Mutations in a nanobody designed against a bacterial ACT domain-containing protein

The starting design is a 118-residue nanobody that sits against a helix and the preceding loop of a bacterial ACT domain-containing protein. All structures and binding effects described here are computed predictions, not measurements.

Target: MEFAIKKVDYYNVTTEGQAGGEAIVLSAFADAGVNLLAYRAVHAGSGRTRFSLFPNDSEKMIAGGKQAGLELDGPHAALLIQGDDESGALAEIFHKLSQAGVVVTESNGIANINGAYGVVLYIRQEDSEKALTALRN

Starting nanobody: QVQLVESGGGLVQAGGSLRLSCVVSGSVSNVLFMGWYRQAPGKQRELVAAIDDFGYRLYVDSVKGRFTISKDNAKKTVYLQMNSLKPEDTADYFCNLRLATRSGDSVWGQGTQVTVSS

Co-folded model of the target and the binder:
Amino acid sequence: MEFAIKKVDYYNVTTEGQAGGEAIVLSAFADAGVNLLAYRAVHAGSGRTRFSLFPNDSEKMIAGGKQAGLELDGPHAALLIQGDDESGALAEIFHKLSQAGVVVTESNGIANINGAYGVVLYIRQEDSEKALTALRN
Amino acid sequence: QVQLVESGGGLVQAGGSLRLSCVVSGSVSNVLFMGWYRQAPGKQRELVAAIDDFGYRLYVDSVKGRFTISKDNAKKTVYLQMNSLKPEDTADYFCNLRLATRSGDSVWGQGTQVTVSS
């Protein structure tokens, strides 16, 4: 069993108003040529939505946000983990991070219907090197 | 078939106002959102404002506070109210329907010219 681990950057965009904005925001970045490695949207109270966007090209994302009048908050640190096979590998990863003192503030996992999976682990920026060292060694 | 017909463009002095209208005719069932774009001579077409069915509105920085996008679903019409117009707002203005397709297809109007003189 083998998986890839990469430190990635993500950017937050917050939309104001009651609802909506997902198609407009995502289309603005697609029009700028941004491909996303991962995506998350959370409806916060007071009618705001926070989008966490994980671009493959941060420069295009920053330029696209400026062109569309969207304020980007970032870069922020995360780990992208991709593999095939079982949840036991993820438990080992969390164990190693815990032993290294890495704080994981949120995590998301999704499986490909063919059995591969991807996980995003949200970490503090100051934990990035510690996390990579713990998982690559 | 769906068509977009813009109206309301014209010549106006700086500081003036115009209201653009875009009437949607025909049948369309997979619209993600509507918007206004503009293109000045020698420049790429750029987004001005967009509105979705949930009432979220996006404006580019150069028009925030001066332009308002709105729509009237009963009339199948989207509007752009342009206030405090500047010479820099001079462009062809295009109505746009963004469709829910894999390639991000749009339907475009023919455009309406806005000219702002000093």
């Amino acid at each position: 069993m083998e998986f890839a681990i990469k430190k990635v950057d993500y950017y937050n965009v917050t939309t104001e108003g009651q609802a909506g904005g997902e198609a407009i925001v995502l289309s603005a970045f697609a029009d700028a040529g941004v491909n996303l490695l991962a995506y998350r949207a959370v409806h916060a109270g007071s009618g705001r939505t926070r989008f966490s966007l994980f671009p493959n090209d941060s420069e295009k994302m920053i330029a696209g946000g400026k062109q569309a009048g969207l304020e980007l908050d970032g870069p922020h640190a995360a780990l992208l983990i991709q593999g095939d096979d079982e949840s036991g590998a993820l438990a080992e990863i969390f164990h190693k991070l815990s032993q290294a003192g890495v704080v994981v503030t949120e995590s998301n996992g999704i499986a490909n219907i063919n059995g591969a999976y991807g996980v995003v682990l949200y970490i503090r920026q100051e934990d990035s090197e510690k996390a990579l060292t713990a998982l690559r060694n | 078939q769906v068509q977009l017909v813009e109206s309301g463009g014209g010549l106006v002095q700086a500081g003036g106002s115009l209201r653009l209208s875009c009437v949607v005719s025909g049948s369309v069932s997979n619209v993600l959102f509507m918007g206004w774009y503009r293109q000045a001579p020698g420049k790429q077409r750029e987004l001005v404002a967009a509105i979705d069915d949930f009432g979220y509105r996006l404006y580019v920085d150069s028009v925030k506070g001066r332009f308002t996008i709105s729509k009237d679903n009963a009339k199948k019409t989207v509007y752009l109210q342009m206030n405090s117009l500047k010479p820099e707002d001079t462009a062809d203005y295009f109505c746009n329907l963004r469709l829910a397709t894999r390639s991000g297809d749009s339907v475009w109007g023919q455009g309406t010219q806005v000219t702002v003189s000093s």

Numbering is sequential along each chain, not by an antibody scheme. Nanobody L32 and F33, in CDR1, rest on the target helix at A23, with F33 also reaching I24 and S27. In CDR2, A50, D52, Y56 and L58 surround target I24, D52 hydrogen-bonds to the backbone of target G21, and F54 covers the target loop at A19 and G20. Framework K64 hydrogen-bonds to the backbone of target G69, while R98 in CDR3 forms a hydrogen bond with target S27 and a salt bridge with D31. This design serves as the current lead until a variant outranks it.

Predicted binding deteriorates sharply after A50L+D52Y. The variant cannot be placed on the target with confidence. Both original side chains lie against target I24, and larger ones may crowd it, while tyrosine gives up the carboxylate that bonds to target G21. The two effects cannot be separated.

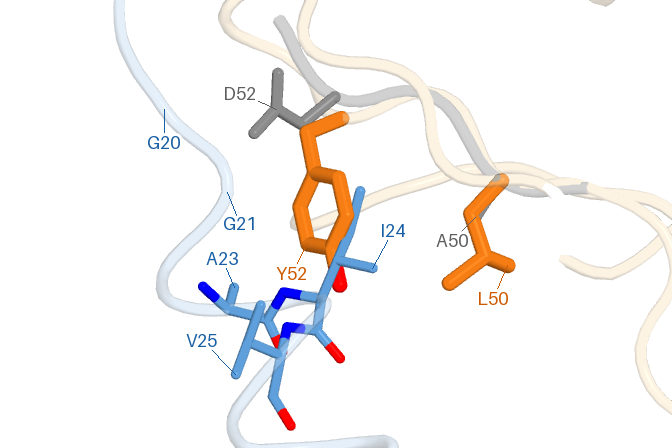
A50L+D52Y laid onto the earlier pose near target G21 and I24, with old side chains gray, new ones orange and target residues blue. These views use one predicted model apiece and draw its polar contacts as dashes; the description keeps to bonds found in a majority of the models.

The complex bearing A50V+Y56W is predicted to be looser than that of the current lead. V50 still touches target I24. W56 keeps the tyrosine's contacts with target T15, G20, G21 and I24, adding V25 and a hydrogen bond to the E16 backbone. These gains do not explain the decline, though the extra bulk at either position may fit poorly.

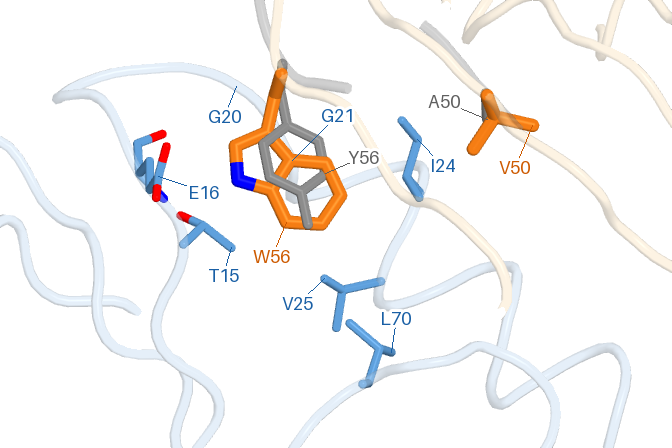
A50V+Y56W beside target T15, E16, G20, G21, I24 and V25.

With Y59I, the nanobody is expected to bind more loosely. This CDR2 tyrosine only grazes target A68 and G69, and isoleucine keeps a faint contact with A68. So small a difference hardly accounts for the result; the ring may help support the nanobody's own structure.

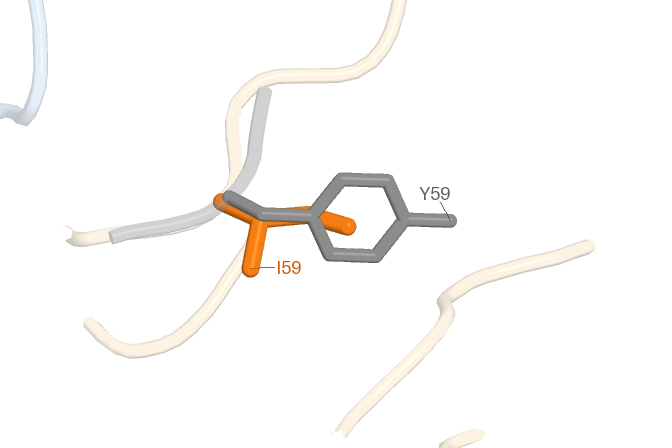
Y59I, with no target residue close enough to be drawn.

F33G appears to impair predicted binding severely. No reliable binding arrangement emerges. Glycine removes the ring that covers target A23, I24 and S27, which suggests that burying this face of the helix is central to the interface.

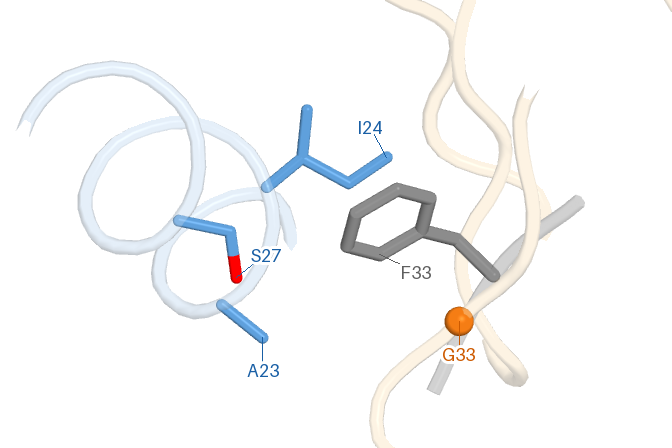
F33G opposite target A23, I24 and S27.

Modelled binding improves after Y56S. In place of the tyrosine's broad contact, serine hydrogen-bonds to target T15 and the E16 backbone while still touching G20. Nanobody R57 gains a backbone-to-backbone hydrogen bond with target E16, L58 reaches target T15, and Y59 settles against E16, although K64 loses its bond to target G69. The smaller side chain probably lets CDR2 approach the target's strand more closely. This variant becomes the current lead.

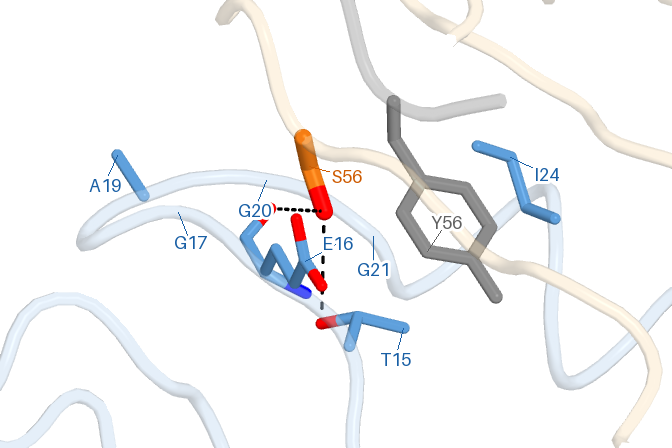
Y56S near target T15, E16 and G20.

The complex bearing F54S+S56Y is likely much looser than that of the current lead, according to the prediction. S54 trades ring contact with target A19 and G20 for a hydrogen bond to the A19 backbone. With tyrosine back at 56, the pose shifts: nanobody K64 returns to target G69, and the recently gained contacts of R57, L58 and Y59 disappear. This reversal fits the idea that bulk at 56 holds CDR2 away from the strand, though F54S may also contribute.

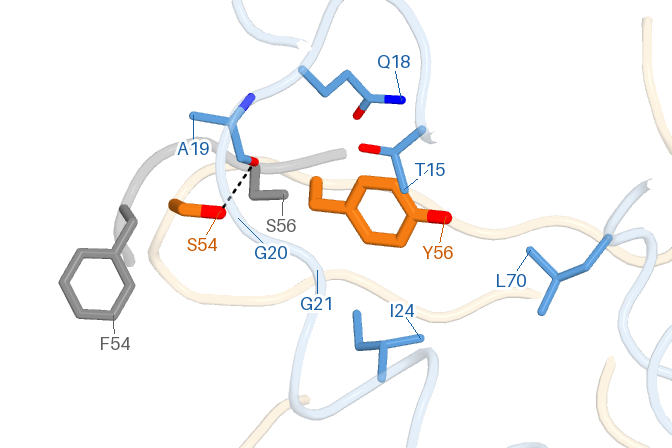
F54S+S56Y near target T15, A19, G20, G21 and I24.

With D52E, the nanobody is predicted to bind far more loosely. Glutamate retains the bond to target G21 and the contact with I24, but nanobody F54 leaves target A19 and G20, and S56 loses its bond to target T15. The extra methylene seems to displace the neighboring loop, so length matters here even when charge is conserved.

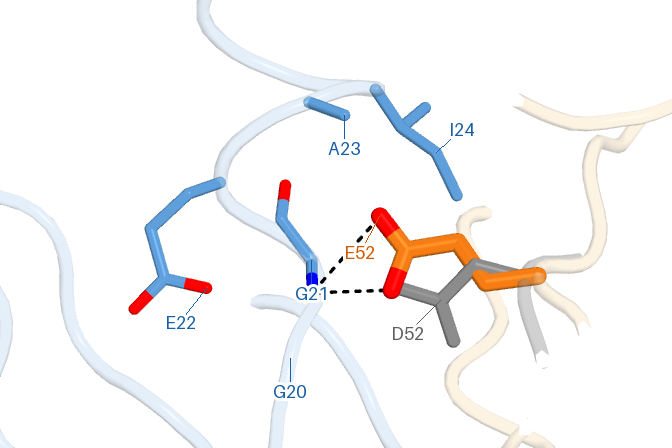
D52E beside target G20, G21 and I24.

Y59D appears to weaken computed binding greatly. In the current lead, the tyrosine lies against target E16, whereas aspartate merely brushes target L70. Losing the ring is a plausible cause, perhaps compounded by placing a negative charge near the target's glutamate.

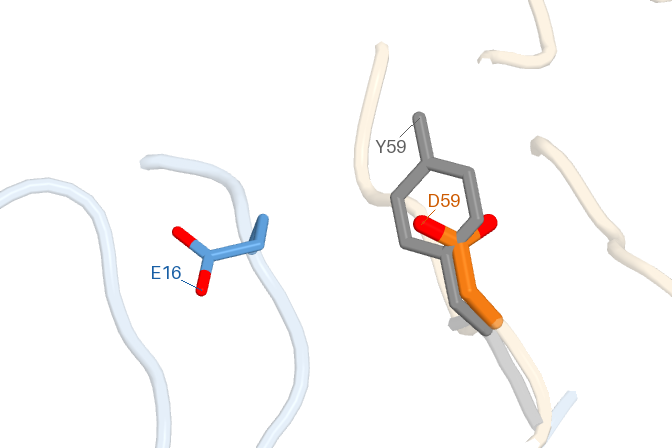
Y59D near target E16.

Predicted binding deteriorates greatly after R57P. Proline has no amide hydrogen and restricts the backbone, which probably explains the loss of main-chain pairing with target E16. Nanobody S56 also loses its bond to target T15, and Y59 loses contact with E16. New contacts from S56 to the target's A19 backbone and from L58 to target V25 do not compensate.

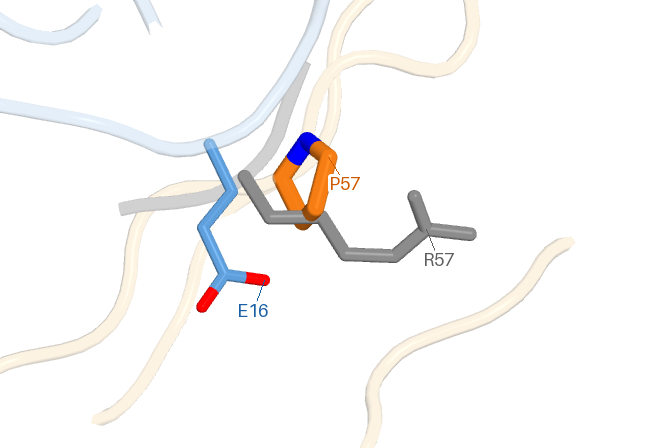
R57P beside target E16.

The modelled complex bearing D52T+R57K is likely far looser than that of the current lead. K57 preserves the backbone bond to target E16, but T52 touches target G20 and I24 without bonding to G21. Nanobody F54 and S56 both lose contact with target G20, and S56 switches its hydrogen bond from target T15 to the A19 backbone. These changes point toward position 52, although neither mutation is tested alone.

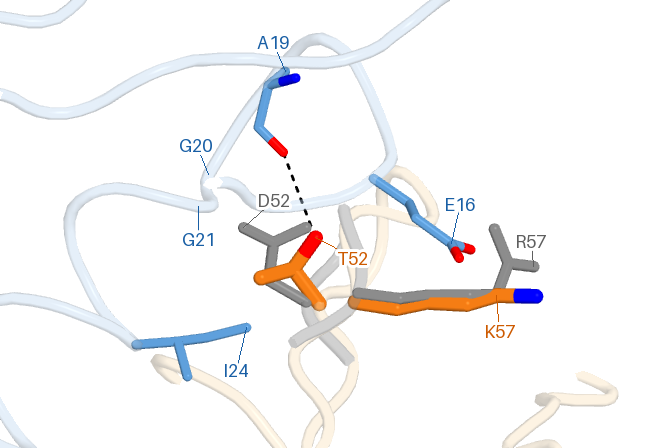
D52T+R57K near target E16, G20, G21 and I24.

With F33Y+S56G, the nanobody is predicted to bind more tightly. Y33 covers target A23, I24 and S27 just as phenylalanine does. G56 replaces the serine's bonds to target T15 and E16 with a backbone-to-backbone bond to A19, and glycine's small size and flexibility may suit this close approach. The gain belongs to the pair, and both mutations enter the current lead.

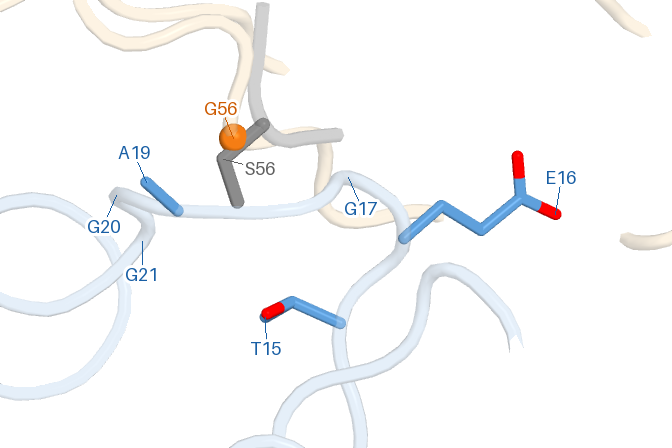
S56G near target T15, E16, A19 and G20.

Y33F+F54Y appears to have essentially no effect on predicted binding. F33 keeps the contacts with target A23, I24 and S27, and Y54 keeps those with A19 and G20. Unless opposing effects cancel, either ring serves at both positions, which hints that glycine drives the preceding gain. The current lead is retained.

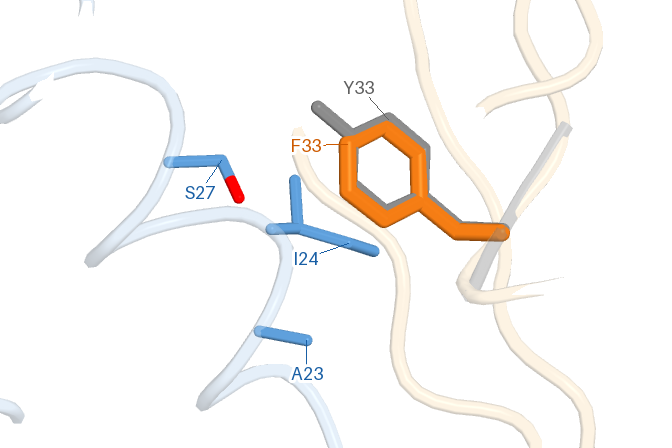
Y33F against target A23, I24 and S27.

Computed binding deteriorates severely after D52T+G56Y. The variant has no dependable placement on the target. It removes the aspartate that bonds to target G21 and puts a large ring where the nanobody backbone meets target A19, so either mutation could be responsible.

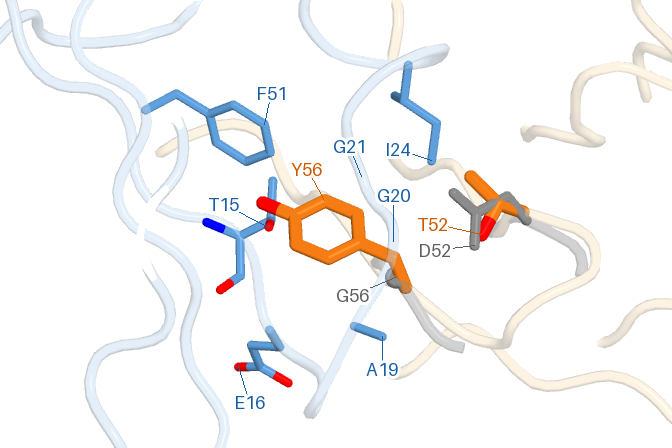
D52T+G56Y laid onto the earlier pose near target A19, G20, G21 and I24.

The complex bearing F54T is expected to be looser than that of the current lead. Threonine hydrogen-bonds to the backbone of target G20 but gives up the ring's contact with A19 and G20. A flat aromatic face seems to suit these small, exposed residues better than a polar bond that competes with water.

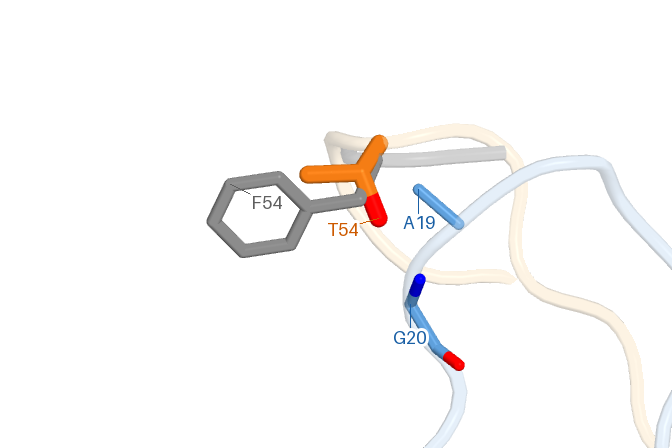
F54T beside target A19 and G20.

With F54D+G56Y, the nanobody is predicted to bind far more loosely. No trustworthy complex is obtained. A charged group replaces the ring over target A19 and G20, while tyrosine presumably obstructs the backbone approach to A19; their separate costs are unresolved.

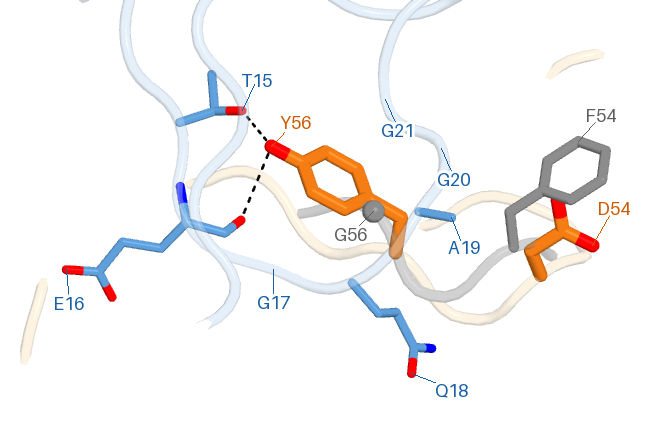
F54D+G56Y near target A19 and G20.

The best design overall carries F33Y+Y56G relative to the start and is predicted to bind far better, with moderate confidence in the modelled interface.

Final nanobody: QVQLVESGGGLVQAGGSLRLSCVVSGSVSNVLYMGWYRQAPGKQRELVAAIDDFGGRLYVDSVKGRFTISKDNAKKTVYLQMNSLKPEDTADYFCNLRLATRSGDSVWGQGTQVTVSS

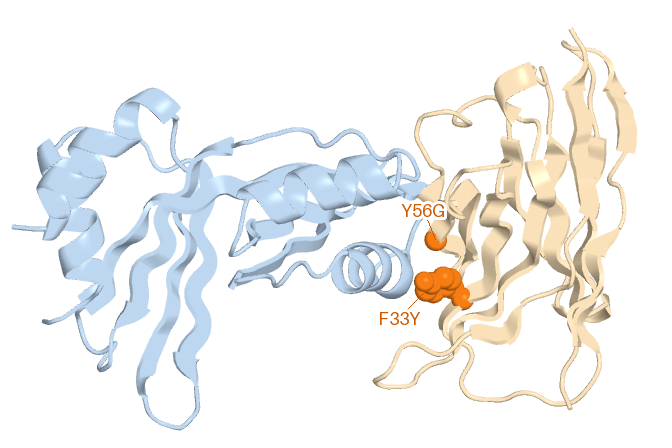
The final complex, with the target pale blue, the nanobody pale orange and side chains that differ from the start shown as orange spheres.

In this design, nanobody L32 still touches target A23, L58 spans target T15, I24 and L70, and R98 keeps its salt bridge with target D31. Framework V60 and D61 meet the target loop from G69 to E71, where D61 forms hydrogen bonds but lies near the like charge of E71. None of these nanobody positions is varied, so their preferences remain untested.

For this target, the predictions favor aromatic cover of the helix and loop, together with a close backbone approach by CDR2. On the nanobody, they favor phenylalanine or tyrosine at 33, over target A23, I24 and S27, and at 54, over target A19 and G20. They favor aspartate at 52 to reach target G21, glycine or serine at 56, a residue at 57 whose backbone can pair with target E16, and tyrosine at 59. Alanine remains the best-supported choice at 50, although larger residues are tried only alongside other mutations. The changes to avoid are bulk at 56, replacement of the aspartate at 52, proline at 57, and loss of the ring at 33, 54 or 59.